# Editing a nanobody against a nucleotidyltransferase domain

Target, a polymerase beta nucleotidyltransferase domain-containing protein from Candidatus Brocadiales: MDIQNIIREIKRANEVEERRIKDRIAQAIKEVERLKVDFLNIDKDMEKMVLFGSLAEINIESVYFDIDIAVKSKKYYQLVRRALQSDFKVDVVDLDSIHERIKKNIIEKGMIVYEKREG

Starting nanobody: QVQLVESGGGLVQAGASLRLSCAASGSVNKYLNADMGWYRQAPGKQRELVAAIFWVLGETNYADSVKGRFTISRDRAKNMVYLQMNSLKPEDTAVYYCNFRTGAGPEPDESWGQGTQVTVSS

The predicted pose of the binder on its target:
């Protein structure tokens, strides 16, 4: 077996996988936008929605990743129920229920999806 | 809260090239759905979109009048957006504005730079 042929096939497989990952990331970002719209329809007074975790850090090495979302909302349970309907594995955390250190890290390292201006 | 500063404008002959730069404040990286772009306004005309780039994913779109001649790009590490303008025509003469837009609030949020003049003489 020619080693150069093996190297070429590995490069092709890597390029295909990289394209699949990129496409899946784009689909996930669009899903976050759909979730934003639906969350605001459920709770028009939602104060904050933050994307965090590997998707927010653009650190994805396979098509199998979670969408991690933190919210500040008085209707948290209803938002979780909507998130369960997604084709992605969506984890929703309540900013008002987690340890302050974790909350600060999510706010610092996450990406703002929605934030109500002015308290 | 996003501040934008353009540079790179000038007076050039038709057929020449220019590269515009826009420096953005670091807060541009805090938004998931952030678009950066270039608009232009010629005297007596309305401001029009030239090119836009989705900050996170790098997807681009262009006005038909500049397609194939202009290229928008960004460097997320340096908070920079660029517009490479090739094969310039007198019709490209305008003030060019850098723009930031996000839908992260109840109303779309938008920031503009001060503009940079591009003049193309024949």
């Amino acid at each position: 077996m020619d080693i150069q042929n093996i190297i070429r096939e590995i490069k092709r497989a890597n390029e295909v996988e990289e394209r699949r990952i990129k496409d899946r990331i784009a689909q996930a970002i669009k899903e976050v936008e759909r979730l934003k719209v639906d969350f605001l329809n459920i709770d028009k007074d939602m104060e904050k929605m933050v994307l965090f975790g590997s998707l927010a850090e653009i650190n994805i090495e396979s098509v199998y990743f979670d969408i991690d979302i933190a919210v500040k909302s008085k209707k948290y349970y209803q938002l979780v129920r909507r998130a369960l309907q997604s084709d992605f594995k969506v984890d929703v955390v309540d900013l008002d229920s987690i340890h302050e250190r974790i909350k600060k890290n999510i706010i610092e390292k996450g990406m703002i999806v929605y934030e109500k201006r002015e308290g | 809260q996003v501040q934008l500063v353009e540079s790179g404008g000038g007076l050039v002959q038709a057929g020449a090239s220019l590269r515009l730069s826009c420096a953005a404040s670091g807060s541009v990286n805090k938004y998931l759905n952030a678009d950066m772009g270039w608009y232009r306004q010629a005297p007596g005309k309305q401001r029009e979109l030239v090119a836009a780039i989705f900050w996170v994913l790098g997807e681009t779109n262009y006005a038909d009048s500049v397609k194939g001649r202009f290229t928008i790009s960004r460097d997320r590490a340096k908070n920079m957006v660029y517009l490479q303008m090739n094969s310039l025509k007198p019709e490209d003469t305008a003030v060019y504005y850098c723009n930031f837009r996000t839908g992260a609030g109840p109303e779309p949020d938008e920031s503009w730079g001060q503009g940079t003049q591009v003049t193309v003489s024949s």

The site combined a target helix spanning K22 to K36 with a strand running from M111 to E115 and its flanking residues. The nanobody's CDR1 lay against both, CDR2 mainly met the helix, and CDR3 reached toward target R117. Numbering is sequential along each chain, not an antibody scheme.

Every structure and outcome here came from prediction rather than laboratory measurement. Each step edited the incumbent, the best binder up to that point.

## Step 1: A104W

A104W was a large predicted loss for binding. The CDR3 alanine had formed a backbone hydrogen bond with target E115, but the variant had no reliable placement on the target. Tryptophan may have disturbed that close backbone pairing.

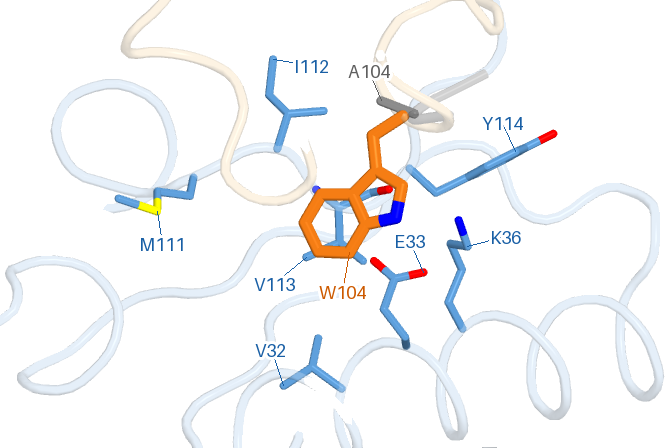
A104W on the earlier pose near target V113 and Y114, with the old side chain gray, the new one orange and target residues blue. The close-ups each come from a single predicted structure, whose polar contacts are dashed; the description keeps to bonds found in a majority of the models.

## Step 2: Y31S, G105A and P106L

Y31S, G105A and P106L together were expected to weaken the complex greatly. Binder Y31 had rested on target I112, while in CDR3 P106 met target Y114 and G105 only grazed the strand. No convincing complex emerged, and the blame could not be divided.

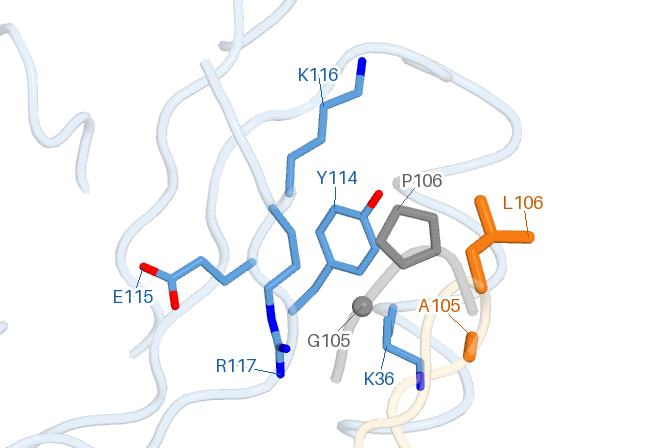
G105A and P106L on the earlier pose, near target Y114 and E115.

## Step 3: A104P

Computationally, the binder carrying A104P bound far less favorably than the incumbent. Its position became uncertain. Proline lacks an amide hydrogen and restricts the backbone, either of which could have upset the pairing with target E115.

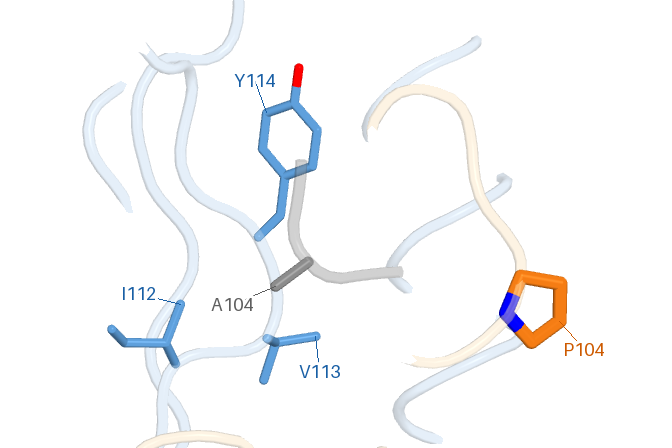
A104P on the earlier pose, beside target I112, V113 and Y114.

## Step 4: F54H, A104G and D109E

For the variant with F54H, A104G and D109E, predicted affinity fell. In CDR2, histidine only brushed target I29, where phenylalanine had packed. The CDR3 edits gave up the backbone bond to target E115 and the salt bridge to target R117.

The whole binder shifted, gaining contacts with target K22, I25 and I29 but losing some with M111 and I112. The helix contacts apparently did not repay the losses along the strand.

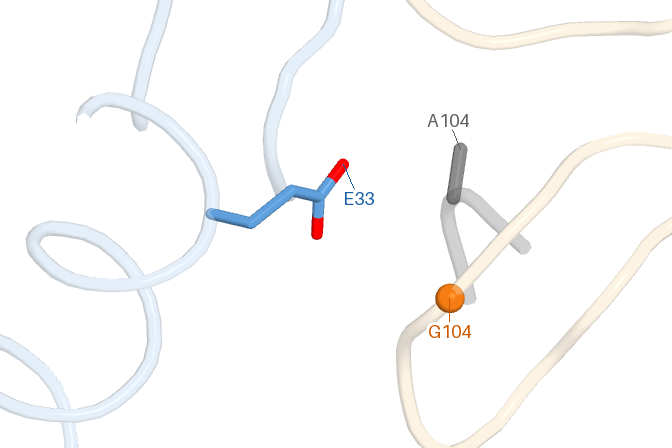
A104G near target E33, with the old binder laid onto the new pose.

## Step 5: L32G, N33F and D109G

L32G, N33F and D109G amounted to a severe setback for modelled binding. In CDR1, L32 had nestled among target I29, V32, L51, M111 and V113, and N33 had touched target E33. Glycines could neither fill that hydrophobic pocket nor replace the salt bridge from binder D109, plausible reasons why no dependable pose remained.

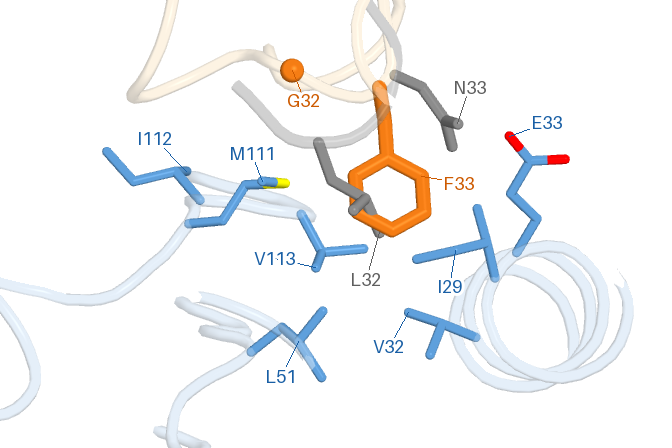
L32G and N33F near target I29, V32, E33 and L51.

## Step 6: N29W, F54L and L57F

N29W, F54L and L57F were expected to destabilize the complex badly. Binder N29 had skimmed target M111, while CDR2 residues F54 and L57 covered target I29, with L57 also reaching A26. The model could not place this variant with confidence, although both CDR2 positions stayed hydrophobic. Shape may have mattered too.

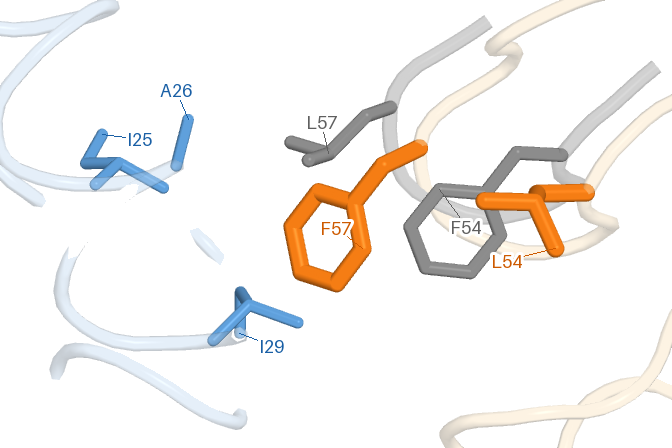
F54L and L57F beside target I25, A26 and I29.

## Step 7: L32R, F54I and P106L

With L32R, F54I and P106L, computed binding was far poorer than the incumbent's. No credible arrangement was found. Putting a charge in the hydrophobic pocket of binder L32 was a likely cause, but the residues facing target I29 and Y114 changed as well.

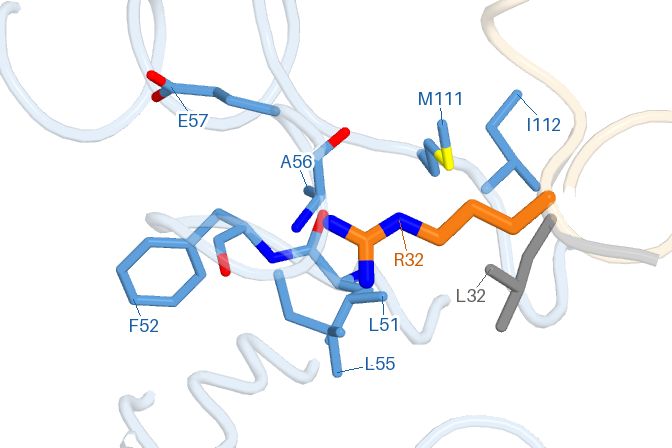
L32R on the earlier pose, near target L51, L55 and M111.

## Step 8: Y31E, V56L and D109N

For Y31E, V56L and D109N, predicted affinity dropped steeply. The edits replaced a ring on target I112 with an acid, enlarged the CDR2 residue on target M111, and neutralized the partner of target R117. Any of these could have left the pose unresolved.

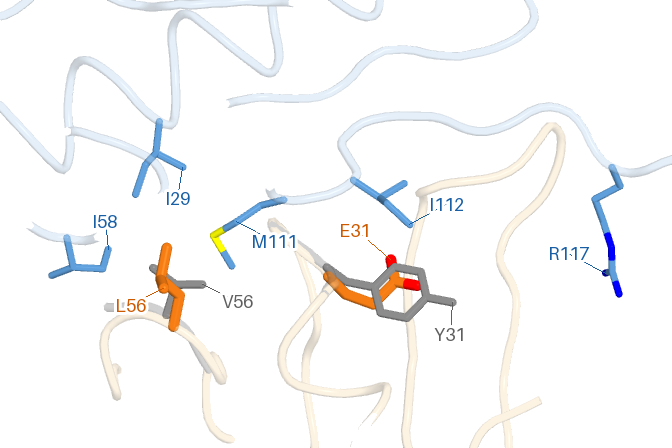
Y31E and V56L near target I29, M111 and I112.

## Step 9: F54Y

F54Y made little difference to predicted binding and was not kept. Tyrosine only lightly touched target I29 and E33, and binder V56 lost its contact with target M111. The position seemed to tolerate an added hydroxyl without profiting from it.

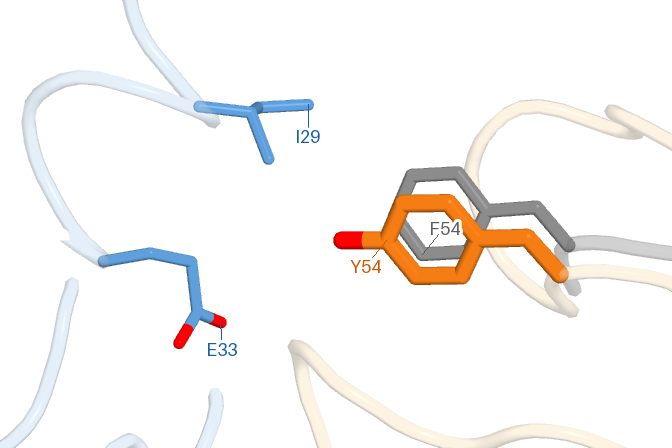
F54Y beside target I29 and E33.

## Step 10: L57A

L57A was expected to weaken the complex sharply. Leucine had covered target A26 and I29, and with alanine the binder found no settled position. This lone edit suggested that CDR2 needed a substantial hydrophobic side chain against the helix.

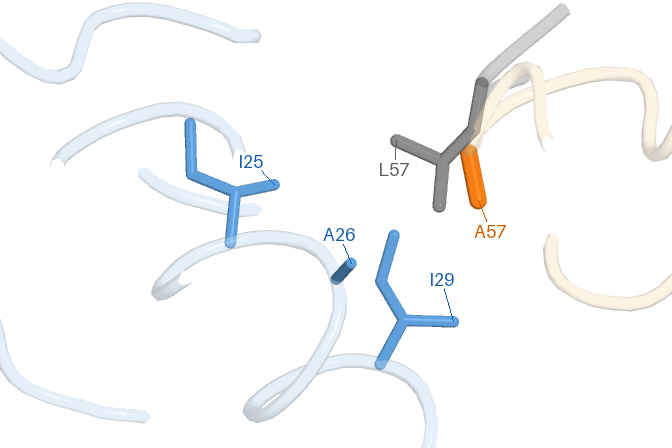
L57A beside target I25, A26 and I29.

## Step 11: N33D

Computationally, the N33D binder compared favorably with the incumbent and replaced it. Asparagine had lain against target E33, so aspartate brought two negative charges together. Binder D109 also lost its hold on target R117. These contacts did not explain the gain.

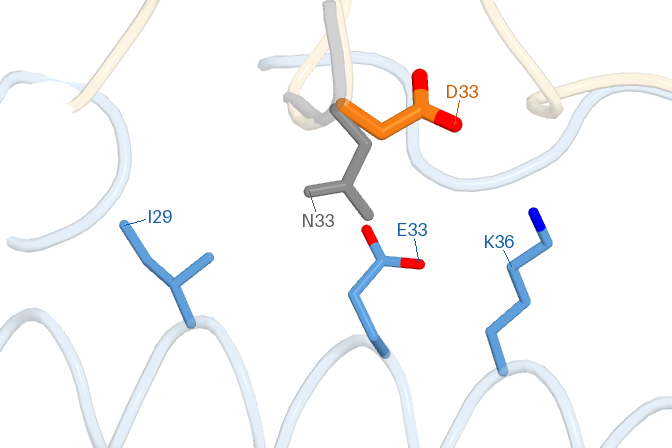
N33D near target I29, E33 and K36.

## Step 12: Y31W, A104Y and G105P

For Y31W, A104Y and G105P, modelled affinity declined. Tryptophan preserved the packing on target I112, now shared with binder K30, and tyrosine met target Y114, so a large residue at 104 could be accommodated.

However, the backbone bonds to target E115 and K36 disappeared, binder P106 left target Y114 and K116, and the new proline found no lasting partner. CDR3 had probably lost its fit.

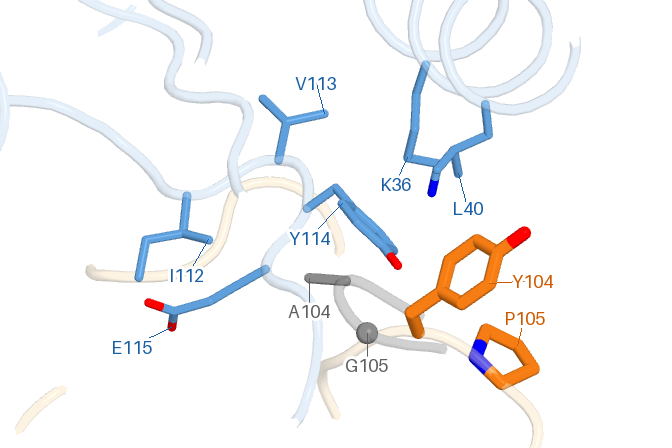
A104Y and G105P near target K36, Y114 and E115.

## Step 13: N29G

N29G was essentially neutral for predicted binding and was not adopted. Both asparagine and glycine merely grazed target M111, suggesting that this CDR1 side chain contributed little.

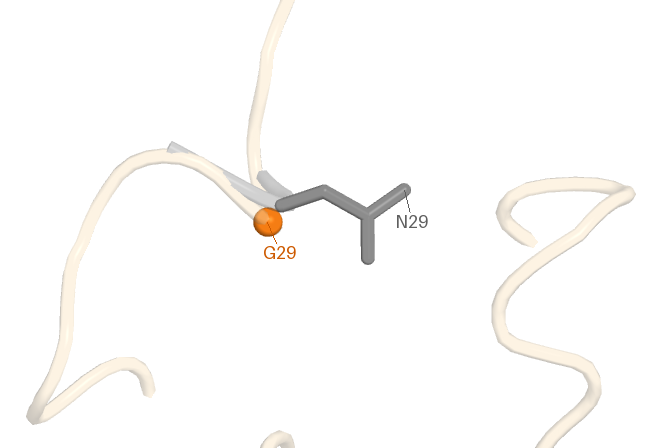
N29G, with no target residue near enough to be drawn.

## Step 14: N29G, G105F and D109E

N29G, G105F and D109E were expected to strengthen the complex, and all three entered the incumbent. Phenylalanine lay against target E115 and R117, where glycine had offered almost no surface. Glutamate, one carbon longer than aspartate, restored the salt bridge to target R117, and binder L32 gained packing on target V113.

Since N29G alone had been neutral, the CDR3 pair probably supplied the benefit, though neither edit was tested separately.

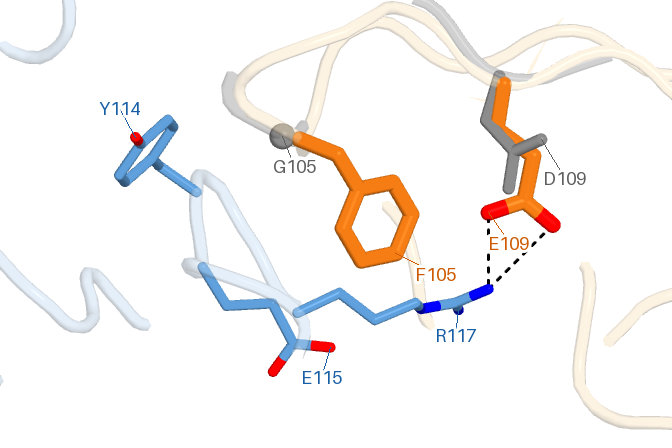
G105F and D109E beside target Y114, E115 and R117.

## Step 15: G29D, D33G and L57I

The binder carrying G29D, D33G and L57I bound less favorably in the calculation. Aspartate still skimmed target M111, and isoleucine kept the contacts with target A26 and I29. Glycine traded the close like charges for a backbone hydrogen bond to target E33, while binder E59 gained a salt bridge to target K30. Nothing in these contacts accounted for the decline.

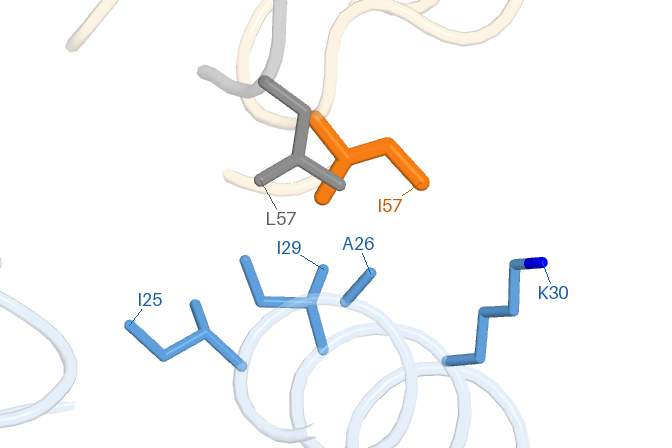
L57I beside target I25, A26, I29 and K30.

## Step 16: Y31S

For Y31S, predicted affinity fell a long way. Serine removed the ring that had covered target I112, and no trustworthy pose survived. This edit alone might therefore have explained step 2, while tryptophan's retained packing in step 12 also pointed to a need for a broad side chain.

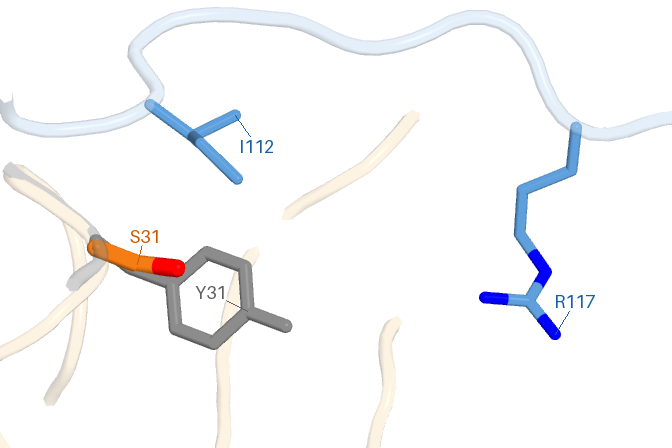
Y31S near target I112 and R117.

## Step 17: V56Y

V56Y was a gain for predicted binding and was carried forward. Valine had touched only target M111. Tyrosine also reached target I25, I29 and L55 and hydrogen-bonded to the L55 backbone. Framework residue R76 gained contact with target I58, while binder L57 ceded target I29. A long ring with a polar tip apparently suited this hydrophobic patch.

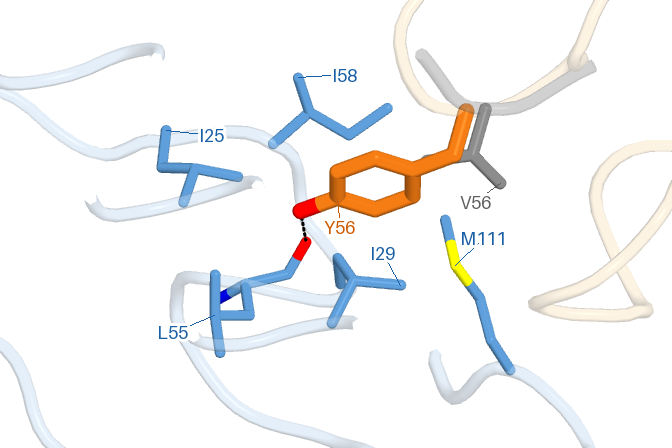
V56Y among target I25, I29, L55, I58 and M111.

## The resulting design

The best design carried N29G, N33D, V56Y, G105F and D109E. Its predicted binding was far better than the starting nanobody's, and its interface was modelled with confidence.

Final sequence: QVQLVESGGGLVQAGASLRLSCAASGSVGKYLDADMGWYRQAPGKQRELVAAIFWYLGETNYADSVKGRFTISRDRAKNMVYLQMNSLKPEDTAVYYCNFRTGAFPEPEESWGQGTQVTVSS

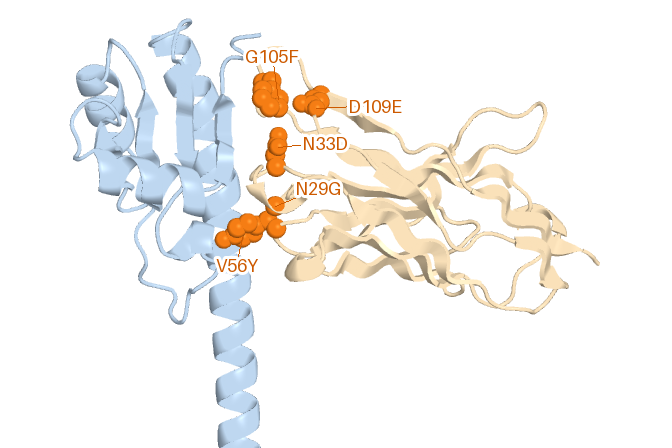
The final complex, with the target pale blue, the binder pale orange and the changed side chains as orange spheres.

## What the target wants

The predictions favored a CDR1 anchored on the target strand, with binder K30 bonding to the backbone of target I107, E108, G110 and I112, an aromatic residue at 31 over target I112, and leucine at 32 in the hydrophobic pocket. Aspartate was preferred to asparagine at binder position 33, for unclear reasons.

In CDR2, they favored tyrosine at 56 reaching target L55 and leucine at 57 against the helix, with phenylalanine or tyrosine at 54. In CDR3, they favored alanine at 104 pairing with the target E115 backbone, proline at 106 on target Y114, and F105 together with E109 at target R117.

The clearest things to avoid were shrinking binder positions 31 or 57 and placing tryptophan or proline at 104. Removing or charging the side chain at 32 also looked harmful, although that evidence came only from combined edits.